Designing an antibody Fv against a Criibacterium bergeronii transcriptional repressor

The target is a transcriptional repressor from Criibacterium bergeronii, or possibly one domain of it: MDKSEVIGLIKKDKKRLTKAKLLIIDYFEDNTDFVDVNTVCEFIGSFADVTTIYRNLEYLEQIGYLELYMRDDKRWYRKKEDYEAHEHYITCKICGKKELLHFCPFTNLENKDIKDFDVKEHIFELIGICNSCRNNKNEK

Starting Fv, with heavy (H:) and light (L:) chains each numbered sequentially and target residues left unprefixed: VH: EVQLQQSGPELVKPGASVKMSCKASGYTSDKGFINWVKQSHGKSLEWIGRIYPSLGFVFYNQKFKGKATLTVDKSSRTAHMELRSLTSADSALYFCVRTSPYRPIVLAYWGQGTTVTVSS VL: DILLTQSPAILSVSPGERVSFSCRASQSVGSSLHWYQQRTNGSPRLVIKYANTLDSGIPSRFSGSGSGTDFTLSINSVESEDIADYYCQQSGSTPFTFGGGTKLEIK

The predicted pose of the binder on its target:
């Protein structure tokens, strides 16, 4: 679902197209990583309170624009994507630098015997230390 | 790294307006805020406001509403601040400051500043 | 607006000494308090973000602590390159506000 489609759905549902909704949609349109609610609040805080931000995120998830993942007692959101379109990244835990991984483990999962589930999505990320941060930390 | 290049010093008369620019060298996201900060007499720092370049949404410090206007030219990827009805109190060093999308409230990337001198 | 009060206005110390900068907020900002270094004729440079997290490339002699209303920046062994003005800045509420600064001098 792209930005134009989600805006159309909001209007069809007779919801207001507030600055908060536009900022959330624009933020997630180009950002495919999961983002916790605190980061969204930091991004939007000038334009909406926390309660409004939670409501908008829940609404956008309900209509299929965002997907929700519960991890570490936190709500994490990202733009909902087709399996065939999504990409996986490695992230530096020190500076936050991201690099694209050129593989997806989902193909390997299809070779496994998962009988009791219809697999709808997978979450795969790598976390490490980039060479710049490793070299700065290395005193030798 | 991200380098911000601001326009040069301005010497202006009271009552005039001035428009200064801020442009990033290299790659930057238009999903990070561009903030503007005033520094008076080399020490007092004041946040003027911020603009979200992708949508052009602006939030002003109430103190600077009517004084400052923040804009972005998307085609040139250049942010601007216009100060109007200048007085000697507007003589200061003005910084543009960018944030990343992942740290939107951390003022991480500062330009070199633009000096505005309002002479009587 | 949240007022940030920095004290003292000037810190004068010998090289190698430990120094601490104080910042007090008029109301709670949680951990949304950041510290900047500004050398003469320079732009502010981020040192500490979110009260206690060292920014990339900042020497480990710098540290930050506090939450809510009382915050401290510390340098555990001052070097001559640390001569600068130091500012706290809150982003827990808009408008963002800065402290009045503390000047670090080496005697």
């Amino acid at each position: 679902m792209d930005k134009s489609e989600v805006i159309g759905l909001i209007k069809k549902d007779k919801k207001r197209l507030t600055k908060a909704k536009l900022l959330i949609i624009d933020y997630f349109e180009d950002n495919t990583d999961f983002v916790d609610v605190n980061t969204v609040c930091e991004f939007i805080g000038s334009f909406a309170d926390v309660t409004t931000i939670y409501r908008n995120l829940e609404y956008l998830e309900q209509i299929g624009y965002l997907e929700l993942y519960m991890r570490d007692d936190k709500r994490w959101y990202r733009k909902k994507e087709d399996y065939e379109a999504h990409e996986h990244y490695i992230t530096c835990k020190i500076c936050g630098k991201k690099e694209l991984l050129h593989f997806c483990p989902f193909t390997n999962l299809e070779n496994k015997d998962i009988k009791d589930f219809d697999v709808k999505e997978h979450i795969f990320e790598l976390i490490g230390i980039c060479n710049s941060c490793r070299n700065n930390k290395n005193e030798k | 790294e991200v380098q911000l290049q601001q326009s040069g010093p301005e010497l202006v008369k009271p009552g005039a307006s001035v428009k200064m620019s801020c442009k990033a060298s290299g790659y930057t996201s238009d999903k990070g805020f561009i903030n503007w900060v005033k520094q008076s007499h080399g020490k007092s720092l004041e946040w003027i406001g911020r603009i979200y370049p992708s949508l052009g949404f602006v939030f002003y410090n109430q103190k600077f509403k009517g004084k400052a206007t923040l804009t972005v030219d998307k085609s040139s990827r250049t942010a601007h601040m216009e100060l109007r009805s200048l007085t000697s109190a507007d003589s200061a060093l003005y910084f543009c400051v960018r944030t990343s999308p992942y740290r939107p409230i951390v003022l991480a990337y500062w330009g070199q500043g633009t000096t505005v001198t309002v002479s009587s | 607006d949240i007022l940030l009060t920095q004290s003292p206005a000037i810190l004068s110390v010998s090289p190698g000494e430990r120094v601490s900068f104080s910042c007090r907020a008029s109301q709670s900002v949680g951990s949304s308090l950041h510290w900047y270094q500004q050398r003469t004729n320079g732009s502010p440079r981020l040192v500490i973000k979110y009260a206690n997290t060292l920014d990339s490339g900042i020497p480990s002699r710098f540290s930050g602590s506090g939450s809510g209303t009382d915050f401290t920046l510390s340098i555990n062994s001052v070097e001559s390159e640390d001569i600068a003005d130091y500012y706290c800045q809150q982003s827990g509420s808009t408008p963002f506000t800065f402290g009045g600064g503390t000047k670090l001098e080496i005697k």

Every structure and every verdict on binding here comes from computation, not measurement.

How does the starting design respond to H:Leu55→Tyr, H:Tyr102→Leu, L:Ser32→Tyr and L:Thr94→Asp?

Prediction: The modelled interaction gets stronger, and this variant becomes the incumbent. In CDR-H2, H:Leu55 packed against the target's helical Leu22, Leu23 and Asp26. Tyrosine gives up Leu23 but adds hydrogen bonds to Lys3 and Asp26. L:Tyr32 in CDR-L1 hydrogen-bonds to Glu42, where serine had no lasting contact, and L:Asp94 in CDR-L3 turns a glancing touch on Ser46 into a hydrogen bond. The new polar contacts plausibly outweigh the losses: H:Leu102 only grazes Asn31, which tyrosine packed against, and H:Lys31 loses its salt bridge to Asp26.

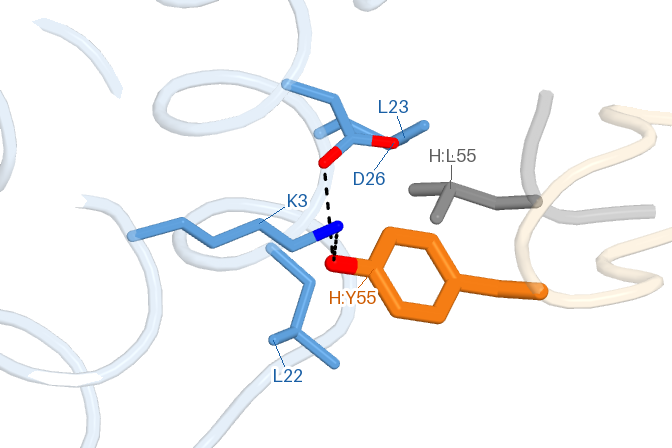
H:Leu55→Tyr beside Lys3, Leu22, Leu23 and Asp26, with the old side chain gray, the new one orange and target residues blue. Here and below, any dashes link polar atoms that lie close in one sampled model; a bond that most other predictions lack is treated as absent in the text.

What do H:Phe59→Trp and L:Tyr50→His do together?

Prediction: They are computed to be unfavorable, and the incumbent stays. H:Phe59 in CDR-H2 lay against the target's loop residues Ser46 and Phe47; the bulkier tryptophan trades Ser46 for Leu23. In CDR-L2, L:His50 hydrogen-bonds to Glu42, which tyrosine only brushed, while L:Tyr32 loses its own bond there. That may be merely an exchange of partners, and neither mutation can be blamed alone.

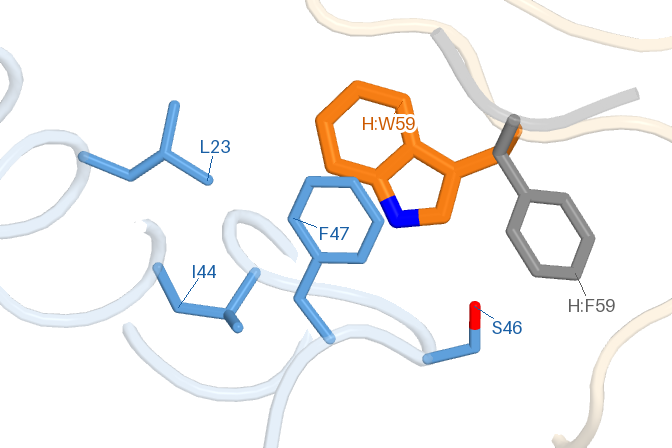
H:Phe59→Trp near Leu23, Ile44, Ser46 and Phe47.

What follows from H:Tyr52→Glu with H:Tyr55→Ile?

Prediction: The variant ranks far lower, and no reliable binding pose emerges. H:Tyr52 in CDR-H2 packed against Leu23, Asp26 and Phe43, and both tyrosines hydrogen-bonded to Asp26. Glutamate would bring a negative charge beside that aspartate, and isoleucine has no hydroxyl, so the pair probably undoes both packing and polar pairing.

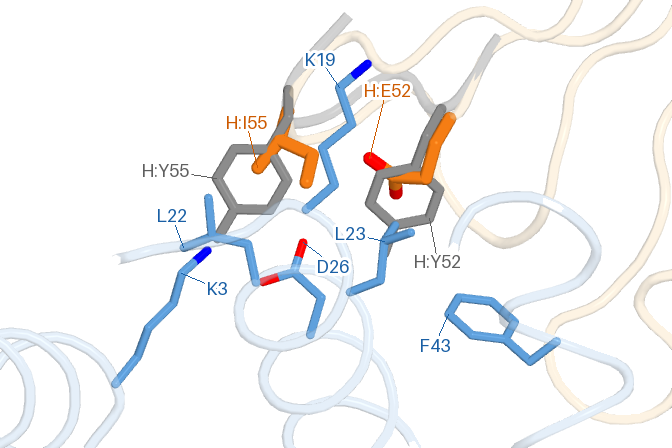
H:Tyr52→Glu and H:Tyr55→Ile, overlaid on the earlier pose near Lys3, Leu22, Leu23, Asp26 and Phe43.

How does H:Tyr52→Arg fare alongside L:Asp94→Glu?

Prediction: Modelled binding is much weaker, with no dependable pose. Arginine could complement Asp26 in charge, but it may replace the ring poorly against Leu23 and Phe43. The longer glutamate could also disturb the light chain's hydrogen bond to Ser46.

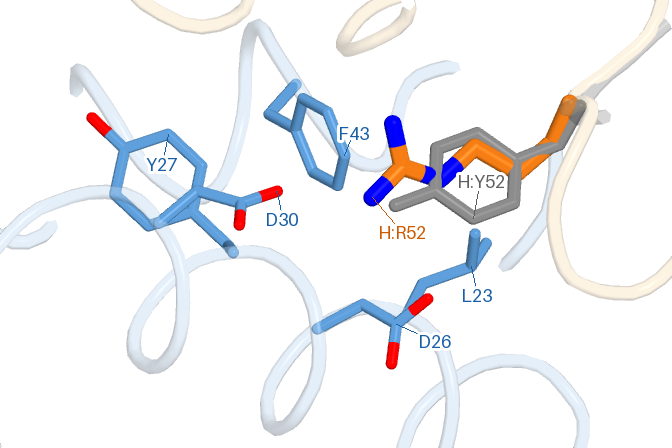
H:Tyr52→Arg, overlaid on the earlier pose near Leu23, Asp26, Asp30 and Phe43.

What is the effect of H:Tyr55→Trp, H:Phe57→Tyr, L:Tyr32→Ala and L:Asp94→Tyr?

Prediction: This set is predicted to diminish binding and is not kept. H:Trp55 still hydrogen-bonds to Asp26 but loses Lys3 and Leu22. In CDR-H2, H:Tyr57 retains phenylalanine's contacts with Lys19 and Leu23, but not Leu22 or Phe47. L:Ala32 falls short of Glu42, and L:Tyr94 rests on Gly45 instead of bonding to Ser46. The pose shifts, with H:Tyr52 switching its hydrogen bond from Asp26 to Asp30. New polar contacts apparently fail to repay the lost bonds and hydrophobic packing.

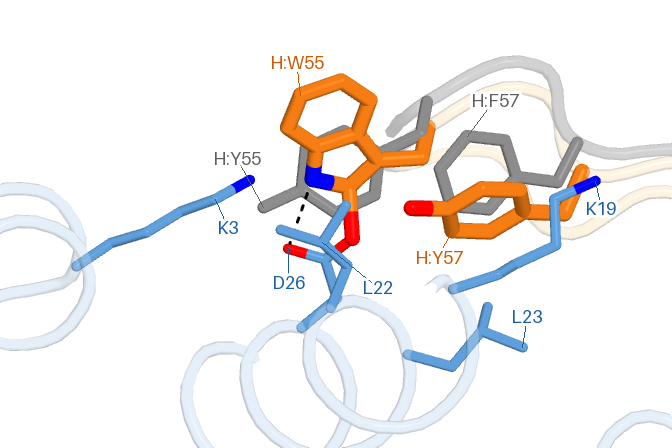
H:Phe57→Tyr and H:Tyr55→Trp near Lys19, Leu22, Leu23 and Asp26, with the old binder overlaid on the new pose.

Where do H:Lys31→Arg and H:Ile105→Thr leave the design?

Prediction: It is predicted to bind more tightly, and both mutations enter the incumbent. H:Lys31 in CDR-H1 only packed against Asp30. Arginine's broad, positively charged tip forms salt bridges with Asp26 and Asp30, despite lying near the like-charged Lys3. In CDR-H3, threonine keeps isoleucine's packing on Glu42 and adds a hydrogen bond. L:Tyr50 also settles against Glu42, while L:Tyr32 loses its bond to it. Both new side chains suit acidic partners, so either could explain the gain.

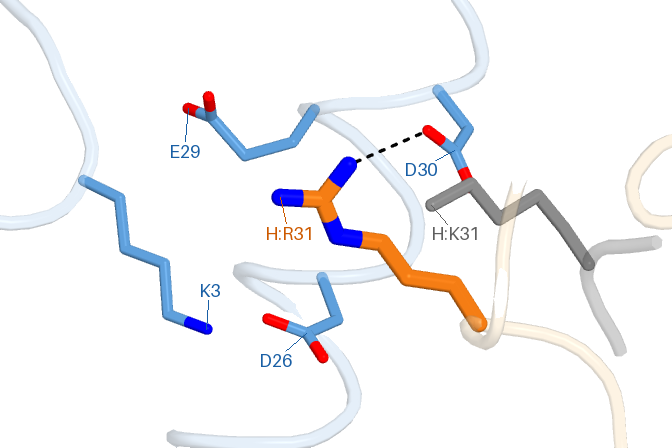
H:Lys31→Arg among Lys3, Asp26, Glu29 and Asp30.

What happens with H:Arg31→Gln, H:Phe33→Leu, H:Tyr55→Lys and L:Tyr32→Leu?

Prediction: The combination is computed to be strongly unfavorable, and its pose is uncertain. Neutral glutamine cannot make arginine's salt bridges, and lysine would put a positive charge near Lys3. The leucines replace the H:Phe33 ring in CDR-H1, which lay on Phe43 and Phe47, and the L:Tyr32 ring on Glu42. Any of these could contribute.

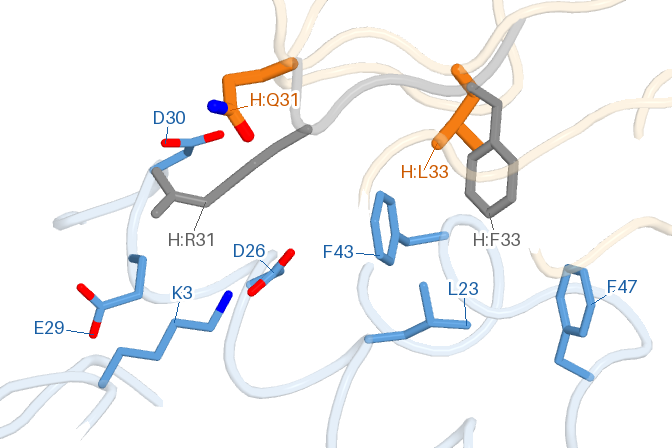
H:Arg31→Gln and H:Phe33→Leu, overlaid on the earlier pose near Asp26, Asp30, Phe43 and Phe47.

How do H:Phe33→Tyr and H:Ser54→Ala compare with the incumbent?

Prediction: The pair is predicted to boost binding and is carried forward. H:Tyr33 preserves the aromatic packing on Phe43 and Phe47, and its hydroxyl adds a hydrogen bond to the Phe43 backbone. In CDR-H2, serine and alanine alike only skim Asp26. The new bond is therefore the likelier cause, though it is not tested alone.

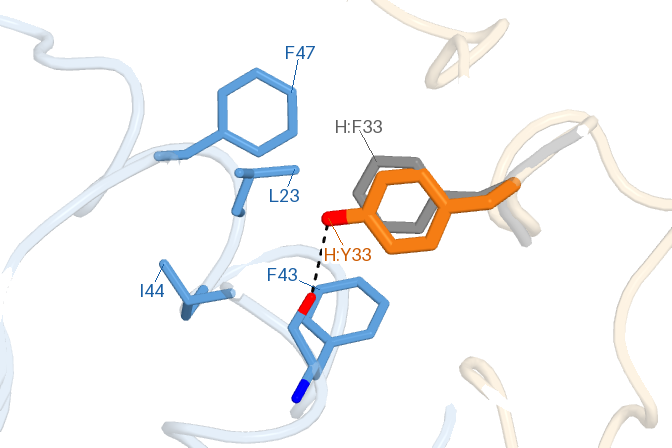
H:Phe33→Tyr beside Leu23, Phe43, Ile44 and Phe47.

What comes of L:Asp55→Glu and L:Phe96→Trp?

Prediction: The variant ranks about level, so the incumbent is retained. Neither position, in CDR-L2 and CDR-L3 respectively, makes lasting contact with the target before or after, which fits the lack of change.

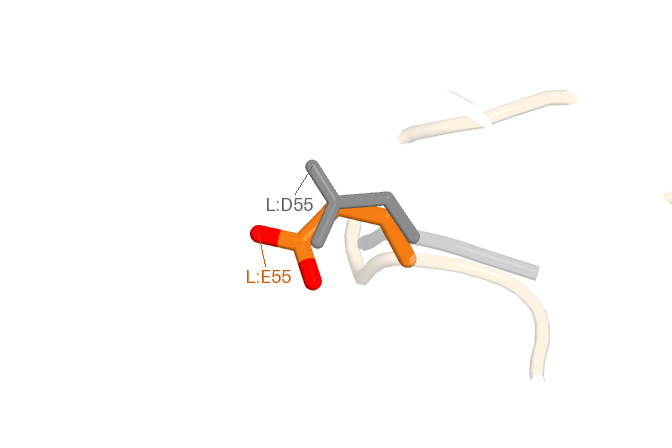
L:Asp55→Glu, with no target residue close enough to draw.

What does H:Tyr33→Phe do when paired with H:Tyr52→Ile?

Prediction: The modelled interaction gets far weaker, and the Fv cannot be placed with confidence. Phenylalanine forfeits the bond to the Phe43 backbone, but earlier incumbents docked with it. Suspicion thus falls mainly on H:Ile52, which is hydrophobic yet offers neither a flat ring for Leu23 and Phe43 nor a hydroxyl for Asp26.

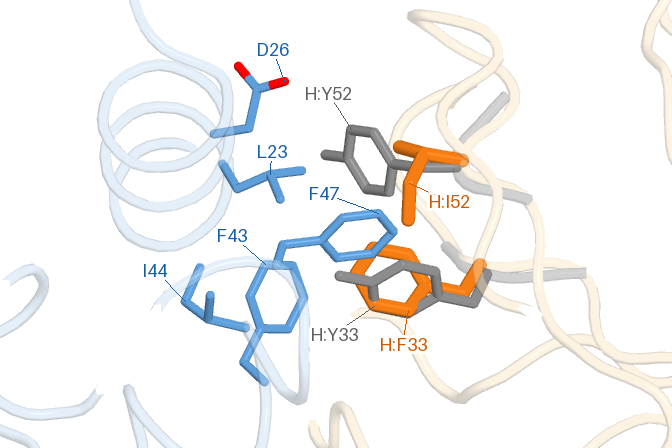
H:Tyr52→Ile and H:Tyr33→Phe near Leu23, Asp26, Phe43 and Phe47.

How does the design take H:Tyr33→Arg with H:Tyr55→Phe?

Prediction: It is predicted to bind much more weakly, without a trustworthy pose. Arginine would set a charge against the hydrophobic Phe43 and Phe47. H:Phe55 keeps the ring but lacks the hydroxyl that bonded to Lys3 and Asp26. Since the starting design docked with leucine at H:55, the arginine may be the greater problem.

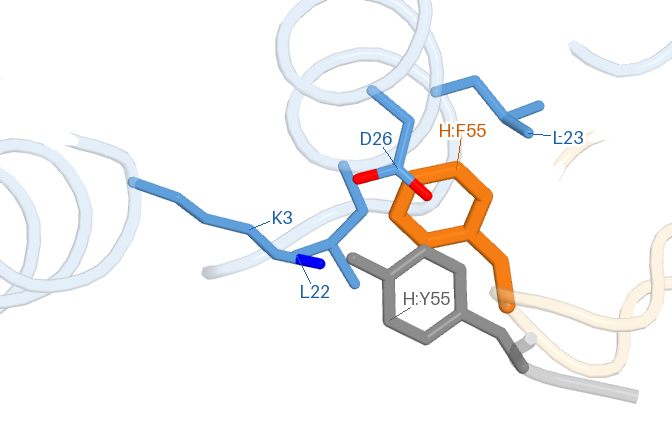
H:Tyr55→Phe, overlaid on the earlier pose near Lys3, Leu22, Leu23 and Asp26.

What results from H:Gly32→Val and H:Thr99→Gly?

Prediction: This variant ranks higher and takes over as incumbent. Neither position holds a steady target contact before or after, and H:Arg31 even loses its packing on Asp30. The contacts do not explain the gain; altered shape or flexibility in CDR-H1 and CDR-H3, where these residues sit, is one possibility.

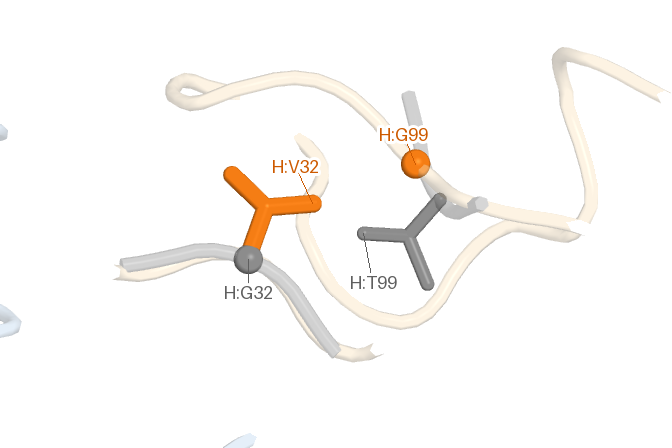
H:Gly32→Val and H:Thr99→Gly, with no target residue close enough to draw.

How do H:Tyr55→Leu, H:Leu102→Lys, H:Thr105→Pro and L:Asp94→Thr play out?

Prediction: They are predicted to diminish binding sharply and are discarded. H:Leu55 touches only Leu22, losing the bonds to Lys3 and Asp26. H:Pro105 still packs on Glu42 but gives up threonine's hydrogen bond and its contact with Phe43. L:Thr94 keeps a bond to Ser46, without aspartate's packing or its bond to that residue's backbone. H:Lys102 meets Asn31 more fully than leucine did, apparently too little to offset these losses.

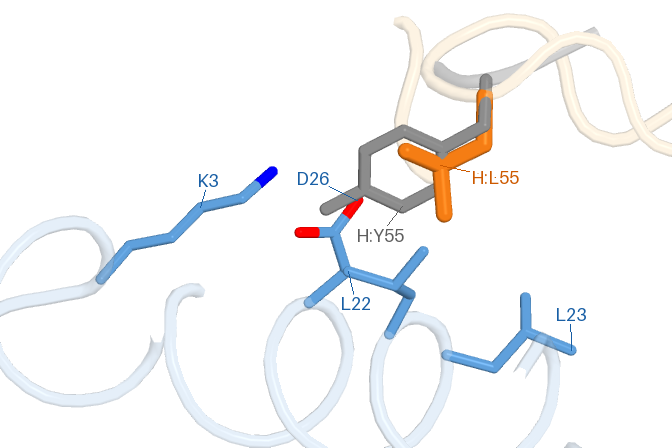
H:Tyr55→Leu near Lys3, Leu22, Leu23 and Asp26, with the old binder overlaid on the new pose.

What difference do H:Pro101→Lys and H:Val106→Ile make?

Prediction: Modelled binding is essentially unchanged, and the incumbent stands. In CDR-H3, H:Pro101 hydrogen-bonded through its backbone to Asn31, whereas lysine packs against Asp30 without forming a salt bridge. This may be an even trade. Position H:106 has no steady target contact with either side chain.

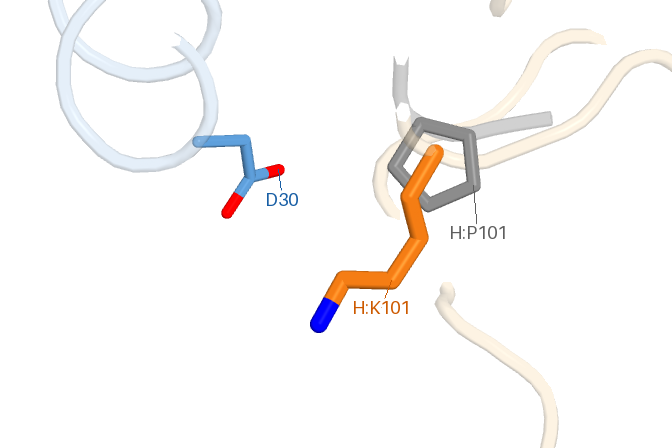
H:Pro101→Lys beside Asp30.

The best design overall is the incumbent formed by H:Gly32→Val and H:Thr99→Gly. It ranks far higher than the start and has a confidently modelled interface: VH: EVQLQQSGPELVKPGASVKMSCKASGYTSDRVYINWVKQSHGKSLEWIGRIYPAYGFVFYNQKFKGKATLTVDKSSRTAHMELRSLTSADSALYFCVRGSPLRPTVLAYWGQGTTVTVSS VL: DILLTQSPAILSVSPGERVSFSCRASQSVGSYLHWYQQRTNGSPRLVIKYANTLDSGIPSRFSGSGSGTDFTLSINSVESEDIADYYCQQSGSDPFTFGGGTKLEIK

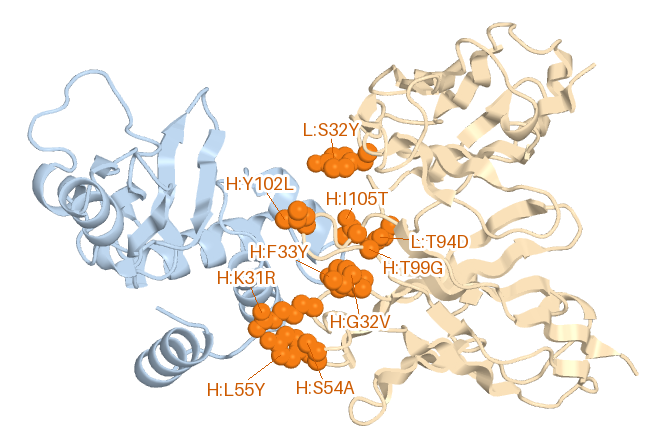
The final complex, with the target pale blue, the binder pale orange and side chains that differ from the start as orange spheres.

Against this target, the predictions favor aromatic rings over the hydrophobic patch of Leu22, Leu23, Phe43 and Phe47, with hydrogen bonds around its rim. H:Tyr33, H:Tyr52 and H:Tyr55 supply both, bonding to the Phe43 backbone, Asp26 and Lys3, while H:Phe57 and H:Phe59 extend the packing. The acidic Asp26 and Asp30 suit a positive H:Arg31. Glu42 suits the hydroxyl-bearing H:Thr105, L:Tyr50 and L:Tyr32, and Ser46 suits the short acceptor L:Asp94. H:Val32 and H:Gly99 are favored as a pair, for unclear reasons.

The predictions argue against replacing H:Tyr52, placing charged or aliphatic side chains at H:33, swapping out H:Tyr55, or enlarging H:57 and H:59. Because the mutations always come in groups, these preferences remain inferences at each individual position.